The surface this binder covers is a patchwork of helix faces and loops. Greasy side chains such as Leu4, Phe15, Val74 and Trp91 sit beside positively charged arginines, among them Arg19, Arg75, Arg163 and Arg167, with a stretch of loop from Phe62 to Thr66 nearby. It belongs to an HTH marR-type domain-containing protein from Paracoccus marcusii; domains of this family typically bind DNA. The binder is a 69-residue miniprotein with three strands and two helices. Nothing here has been measured in a laboratory: the structures are computed, and each effect is judged from how a structure-prediction model rates the interface.

Target sequence: MKQLGFTLGGAIRNFQQARRTKQQAEAETLERLAIRAGLNPATAATLALNLVTTPRLEQEPFIMMTASQNAAVVRWLRQHSKRPQAALALWAELFTAVHPTTGEIMLSRAELAERVAIDAKNVSSIMTELVSINAITRQRAGRRMRYFMNPNVATHIASPEARAKVREEAGPLLRIMEGGKA

Starting binder sequence: DETTLKVEIEVDGYTFIVYIIFDDDDDDEEDALKNAYLVIRPEEDPPNIALLILKVAELVADFLEELAQ

Predicted complex (target, then binder):
């Protein structure tokens, strides 16, 4: 499937070029403001460029996905889930529901079932599949189950040091290498 | 400590901004590409946003895998 690699490579080149033009305009505006504030022109240019090229992740809710781990889960679900299309849809919806501090999946089974348009017991079945590969974890809290996203797959933790620590504690995805065979 | 590449990707007629975040502590390019993080945001709110984000993530991951080989 060379078409996919060609399309993405071409798209990245085209969009990066357009973004550089926009970033240049933004940097020029910031540079002028810094010069008006008394900064040396060379320093102002460097500062302005650094400010526009740094993403502004800290101001908005976000989730960071590891590229390789998410792809491994997706491939495993396609190959091994009893309901691959529903499982992929459910997996995608889980990313919208991860609590930023605890990693808990905050949507109920009923809410997830409604969003994916499947029965709640099929949601439970797919969640069990995801637990089986450690993509999510499950804890019993009385009569209900709580689910948590494995931070090796996706997390809201922005600090690299804090992120590395919780990832080491959570452990890797399980049995994905067998799933990758197919 | 981290290097971020910001790209714009179109999938199914919708535009997504993707931040590809590389850990500067990785020793070589293959490990950096393998361990990269993605933050994916639509420019507009499409229907089926969750499934489209997953498609975008998979496309980027496949591309990074090819580069790492």
């Amino acid at each position: 499937m060379k078409q996919l690699g060609f399309t993405l490579g071409g798209a990245i080149r085209n969009f990066q070029q357009a973004r550089r033009t926009k970033q240049q305009a933004e940097a020029e505006t910031l540079e002028r403001l810094a010069i008006r504030a008394g900064l040396n022109p060379a320093t102002a240019a460097t500062l302005a460029l650094n400010l526009v090229t740094t993403p502004r992740l800290e101001q908005e809710p976000f989730i960071m996905m590891t590229a390789s781990q998410n792809a491994a889960v997706v491939r495993w679900l396609r190959q091994h889930s009893k309901r691959p299309q529903a499982a992929l849809a459910l997996w995608a919806e889980l990313f919208t529901a991860v609590h930023p501090t605890t990693g808990e999946i905050m949507l109920s089974r009923a809410e997830l079932a409604e969003r994916v348009a499947i029965d709640a017991k099929n949601v439970s079945s797919i969640m069990t599949e995801l637990v089986s590969i450690n993509a999510i974890t499950r804890q019993r809290a009385g009569r209900r189950m709580r689910y948590f996203m494995n931070p090796n797959v996706a997390t809201h933790i922005a600090s690299p040091e804090a992120r590395a620590k919780v990832r080491e504690e959570a452990g890797p995805l399980l049995r994905i290498m067998e799933g990758g065979k197919a | 400590d981290e290097t971020t590449l910001k790209v714009e990707i179109e999938v199914d007629g919708y535009t997504f901004i993707v931040y590809i975040i590389f850990d500067d502590d990785d020793d070589d390019e293959e490990d950096a590409l393998k361990n990269a993080y993605l933050v994916i945001r639509p420019e507009e709110d499409p229907p089926n946003i969750a499934l489209l984000i997953l498609k975008v993530a998979e496309l980027v991951a496949d591309f990074l895998e090819e580069l790492a080989q």

We begin with helix 2 of the binder, where the replacement is Ala61→Met, a small side chain exchanged for a long, flexible one. The short version: likely worse binding. The model cannot place either the starting binder or this version with confidence, so no contacts are available to explain the result. The starting binder remains the best design so far.

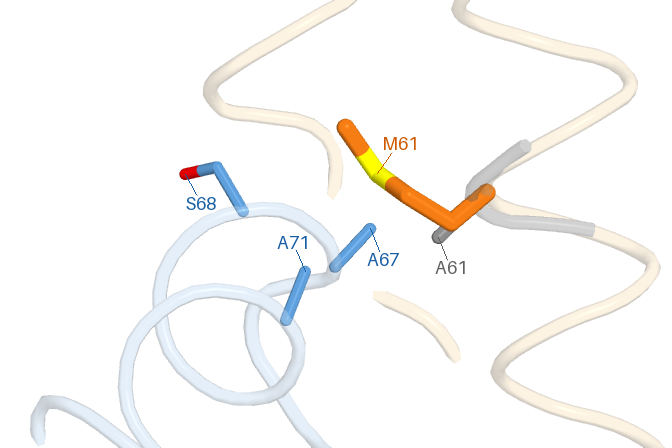
Ala61→Met, with the old side chain in gray, the new one in orange and the target's Ala67, Ser68 and Ala71 in blue. Dashes in these pictures mark polar contacts in a single prediction; a bond that most other predictions lack is treated as absent in the text.

The next design carries two replacements, Ala32→Met in helix 1 and Ala50→Pro in helix 2. What the pair does to predicted binding is strengthen it, and both are carried forward. Pro50 now rests against the target's Ala92, Glu93 and Thr96, while Met32 has no lasting contact with the target. The added nonpolar surface at position 50 may help, but the two changes arrive together, so neither can be credited alone.

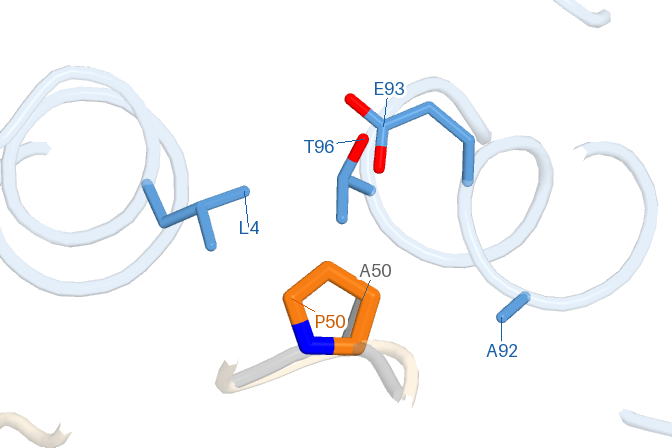
Ala50→Pro, with the target's Leu4, Ala92, Glu93 and Thr96.

Two subtle replacements follow: Val39→Leu in strand 3 and Leu54→Ile in helix 2. The outcome is a predicted loss of binding to the target, so the best design so far stands. In that design, Val39 lies against the target's Phe62 and Met64, and Leu54 against Val74, Trp91 and Ala92. The new version has no reliable pose to compare. Since all these side chains are greasy, a change of shape is a more plausible cause than a change of polarity, though the pair cannot be separated.

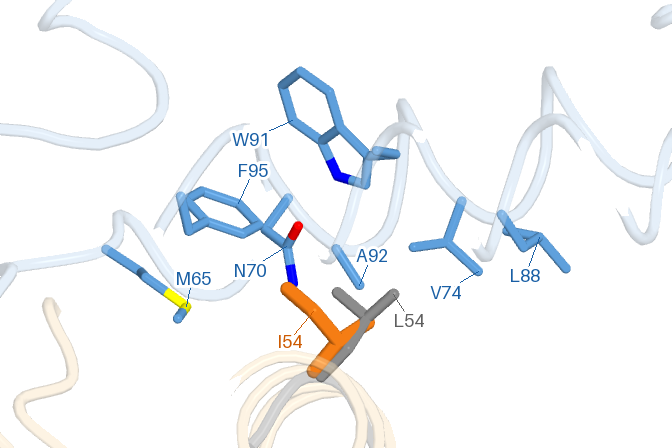
Leu54→Ile, with the target's Met65, Asn70, Val74, Leu88, Trp91, Ala92 and Phe95.

Now a charge is introduced at the edge of the sheet, with Thr3→Glu in strand 1. Per the model, binding relative to the best design so far moves neither up nor down, and the replacement is not kept. Thr3 has no lasting contact; Glu3 reaches the target's Arg19 and forms a salt bridge with it, while the whole pose shifts. Opposite charges attract, but freeing them from water has a cost, which may be why the new bridge brings no visible gain.

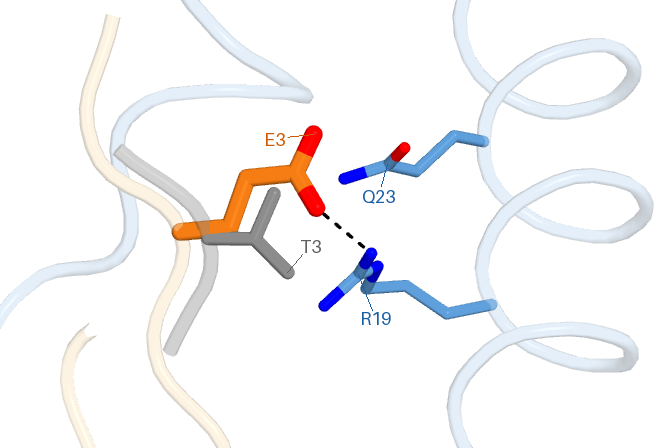
Thr3→Glu, with the target's Arg19 and Gln23.

In strand 3, the next replacement is Tyr37→Asp, a large aromatic ring exchanged for a short acid. The Asp37 form is predicted to grip the target far more tightly, and it becomes the best design so far. Tyr37 packs against the target's Met64 and Arg167 and hydrogen-bonds to Arg167. Asp37 keeps the Met64 contact, hydrogen-bonds to Thr66 and forms salt bridges with both Arg163 and Arg167. A negative charge beside two positive ones is a likely reason. The pose also shifts, bringing the binder's Phe22 against the target's Phe15 and letting Arg41 hydrogen-bond to the backbone of Pro61, so the gain may not be purely local.

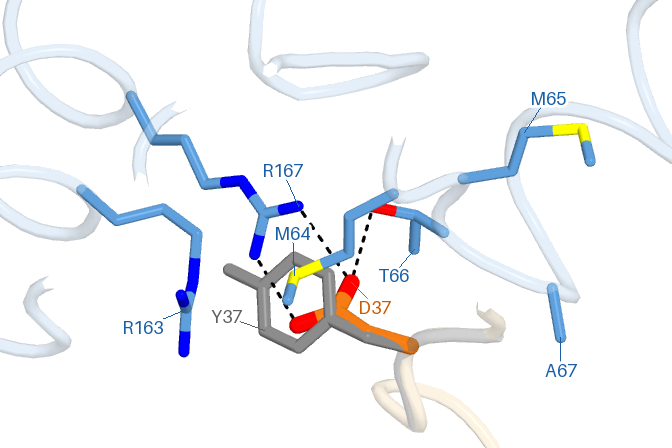
Tyr37→Asp, with the target's Met64, Met65, Thr66, Ala67, Arg163 and Arg167.

We return to helix 2 for Leu54→Asn, on its own. The short version: likely worse binding, so Leu54 stays. Leucine packs against the target's Val74, Trp91 and Ala92; asparagine gives that up for a hydrogen bond to Asn70. In this version of the binder, one polar contact seems not to repay the lost greasy packing.

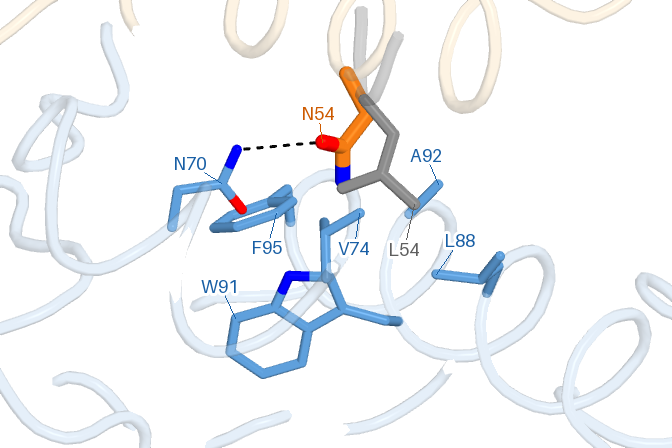
Leu54→Asn, with the target's Asn70, Val74, Leu88, Trp91, Ala92 and Phe95.

Three replacements come together next: Met32→Lys in helix 1, Leu38→Phe in strand 3 and Glu43→Arg in a loop. What they do to predicted binding is weaken it severely, and none is kept. Beforehand, Met32 touches the target's Phe15, while Leu38 packs on Ala67 and pairs backbone to backbone with Met65; Glu43 has no lasting contact. Afterward the model offers no trustworthy pose. A charge at position 32 or a bulkier ring at 38 could each be to blame, and the design cannot say which.

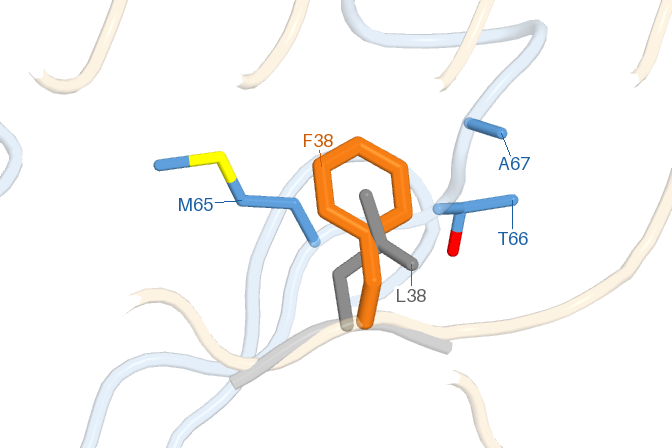
Leu38→Phe, with the target's Met65, Thr66 and Ala67.

Another trio adds a second test of position 3: Asp1→Ser in the leading loop, Thr3→Glu in strand 1 and Ile49→Glu in helix 2. The outcome is a predicted gain in binding to the target, and all three are carried forward. Residues 1 and 49 have no lasting contact before or after. Glu3 keeps Thr3's packing on the target's Phe15 and adds a salt bridge with Lys22. Elsewhere, the binder's Ile9 now meets Leu4 and its Tyr19 meets Pro55. The added charge pairing may contribute, but Thr3→Glu alone made no difference in an earlier version, so the credit stays shared.

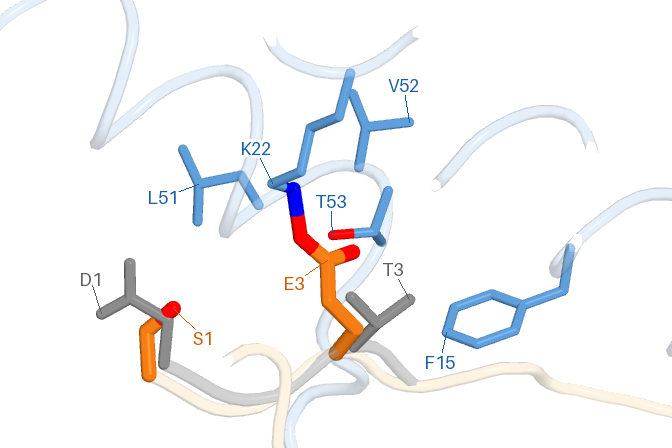
Asp1→Ser and Thr3→Glu, with the target's Phe15, Lys22, Leu51, Val52 and Thr53.

The next design combines Glu10→Pro in strand 1, Asp24→Leu in a loop and Leu59→Lys in helix 2. Per the model, binding moves sharply downward, and the best design so far is unchanged. Asp24 had bonded to the target's Arg19 through both a salt bridge and its own backbone; Leu24 instead lies against Glu26. Leu59 had packed on Leu4, a contact Lys59 does not keep. Residue 10 touches nothing lasting in either version. Losing a charge pair and a greasy contact together plausibly hurts, though the pose also shifts and the shares are unknown.

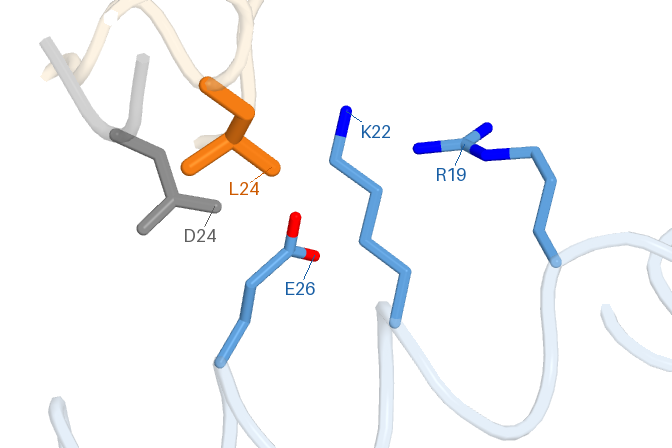
Asp24→Leu, with the target's Arg19, Lys22 and Glu26.

Strand 1 and a loop change together in the next design, through Leu5→Ile and Ala36→His. This form is predicted to grip the target far less tightly, so both replacements are dropped. Leu5 packs on the target's Ile12, and Ala36 pairs backbone to backbone with Ala67; the new version has no dependable pose. Histidine's extra bulk beside that backbone pairing is one possible cause, but the altered shape at position 5 is another.

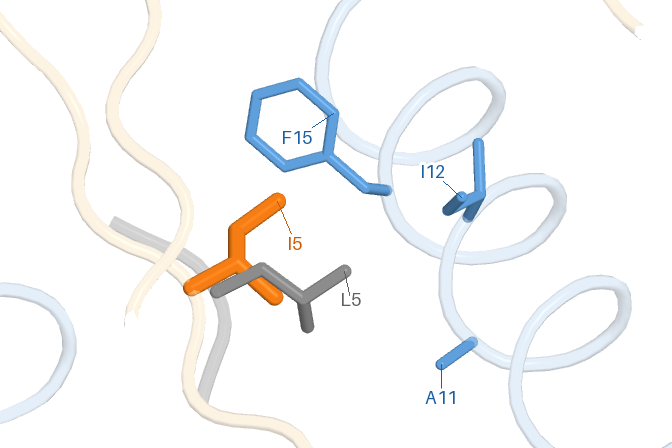
Leu5→Ile, with the target's Ala11, Ile12 and Phe15.

Next come Arg41→Glu in strand 3 and Leu54→Met in helix 2. The short version: likely no change, and the best design so far is kept. Arg41 loses its salt bridge with the target's Glu60 and its hydrogen bonds to the backbone of Glu60 and Pro61; Glu41 merely brushes Phe62. Met54 still packs well, now on Met65, Asn70, Ala92 and Phe95. Asp37 also gains a bridge to Arg163, which may help offset what Arg41 gives up.

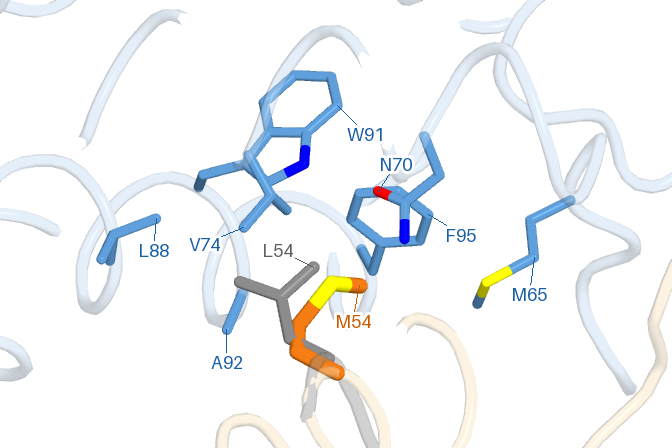
Leu54→Met, with the target's Met65, Asn70, Val74, Leu88, Trp91, Ala92 and Phe95.

A conservative replacement near the end of helix 1 follows: Lys34→Arg. What it does to predicted binding is leave it as is, and lysine stays. In both versions residue 34 uses its backbone, not its side chain, to hydrogen-bond to the target's Ser68. That contact survives an exchange of one positive side chain for another, which fits the flat result, even though the binder's Glu65 loses its salt bridge with Arg75.

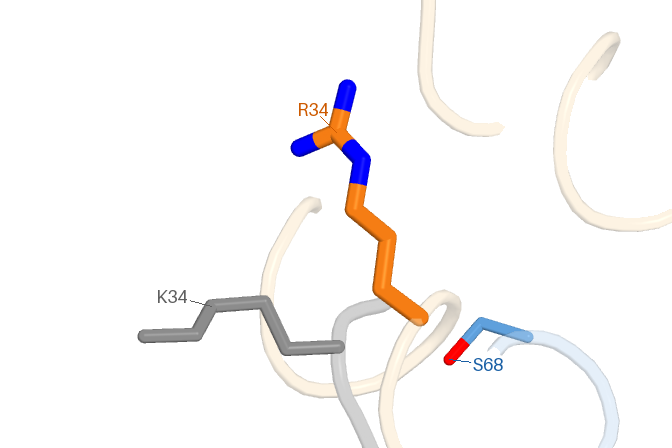
Lys34→Arg, with the target's Ser68.

Three replacements are then made at once: Leu5→Glu in strand 1, Pro46→Val in a loop and Leu54→Asn in helix 2. The outcome is no real change in predicted binding, so the earlier residues remain. Glu5 leaves Ile12 and only grazes the target's Asn50 to Pro55 stretch, Asn54 trades its greasy packing for a hydrogen bond to Asn70, and residue 46 has no lasting contact. The pose shifts, and several contacts with Pro55 and Leu4 disappear. These losses would suggest a weaker design; the contacts do not explain why the result holds level.

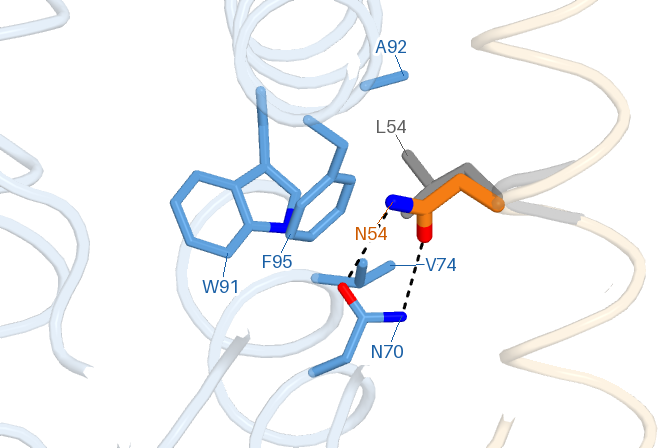
Leu54→Asn, with the target's Asn70, Val74, Trp91, Ala92 and Phe95.

Two same-character replacements come next: Phe22→Trp in strand 2 and Glu65→Asp in helix 2. Per the model, binding moves sharply downward, and neither is kept. Trp22 still packs on the target's Phe15, but Asp65 no longer bridges to Arg75. Aspartate is one carbon shorter than glutamate, which may explain that loss. The pose also shifts and the binder's Ile21 leaves Met64, so the larger ring at position 22 is not cleared of blame.

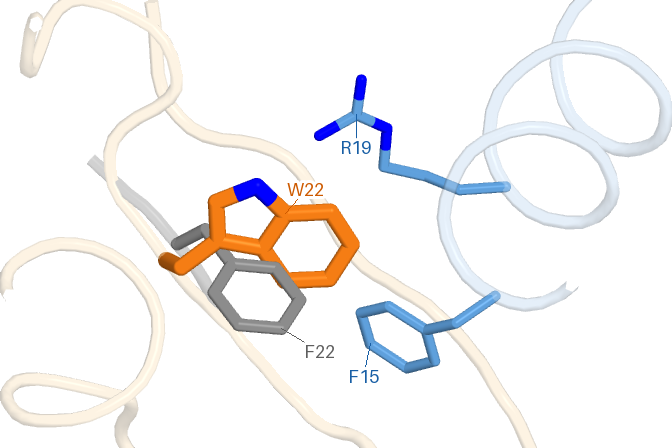
Phe22→Trp, with the target's Phe15 and Arg19.

Leu54→Asn is now tried alone again, this time on the version carrying Ser1, Glu3 and Glu49. The Asn54 form is predicted to grip the target just as tightly, and leucine is retained. The exchange is the familiar one: packing on Val74, Trp91 and Ala92 for a hydrogen bond to Asn70. The contacts match those of the earlier attempt, which came out worse, so they do not explain the difference; the cost seems to depend on the rest of the binder.

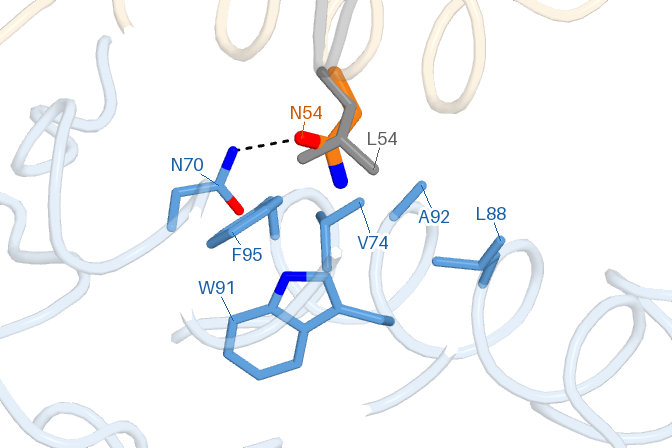
Leu54→Asn, with the target's Asn70, Val74, Leu88, Trp91, Ala92 and Phe95.

Finally, Tyr19→Trp in strand 2 joins Glu58→Tyr in helix 2. The short version: likely better binding, and both are carried forward. Trp19 keeps the contact with the target's Leu57 but leaves Pro55. Glu58 gives up a salt bridge with Arg78; Tyr58 instead packs on Ala71, Val74 and Arg75 and hydrogen-bonds to Arg75. The broad aromatic ring at 58 plausibly earns more than the lost bridge, but the two replacements are not tested apart.

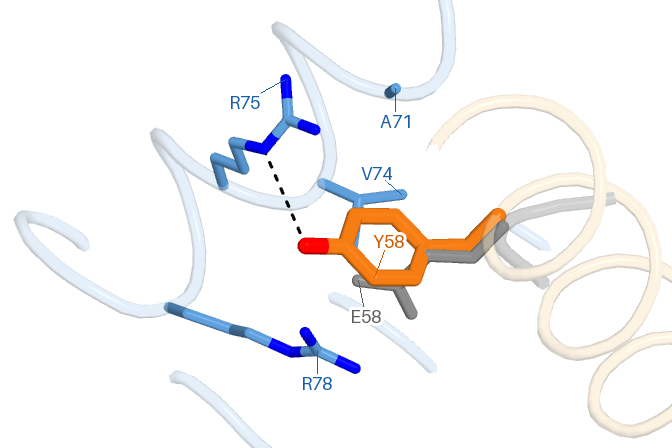
Glu58→Tyr, with the target's Ala71, Val74, Arg75 and Arg78.

This last design is the overall best, predicted to be far better than the starting binder, with a confidently modelled interface. It differs from the start by Asp1→Ser, Thr3→Glu, Tyr19→Trp, Ala32→Met, Tyr37→Asp, Ile49→Glu, Ala50→Pro and Glu58→Tyr.

Final binder sequence: SEETLKVEIEVDGYTFIVWIIFDDDDDDEEDMLKNADLVIRPEEDPPNEPLLILKVAYLVADFLEELAQ

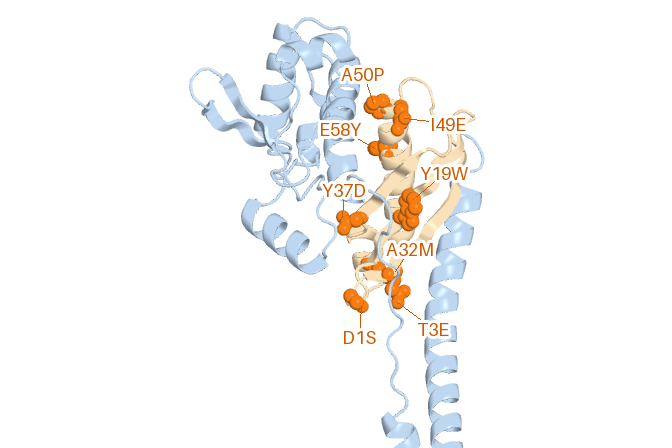
The whole final complex, with the target in pale blue, the binder in pale orange and the side chains that differ from the start as orange spheres.

What does this target want from a binder? The predictions favor, most clearly, a short acid at position 37, facing Arg163 and Arg167; it is the one large gain that comes from a single replacement. Acids also pair with arginines at positions 3 and 24 (Arg19) and 65 (Arg75), but these lessons are softer: Glu3 alone changes nothing, and the losses at 24 and 65 come in combinations. Around the charges, the interface wants greasy side chains. Leu5 and Phe22 meet the Ile12 and Phe15 region, Leu38 and Val39 line the Phe62 to Ala67 stretch, Leu59 reaches Met1 and Leu4, and Pro50 and Leu54 cover the helix around Ala92. Position 54 is forgiving: methionine is tolerated alongside another change, and asparagine costs binding in one version but not in a later one. An aromatic residue at 58 looks useful beside Val74 and Arg75, though it is tested only together with Trp19. Position 41 seems to matter little, since reversing its charge alongside Met54 changes nothing. The predictions advise caution with added bulk at 61 and with altered shapes or charges along strand 3 and its neighboring loop, where several combinations lose the confident pose altogether.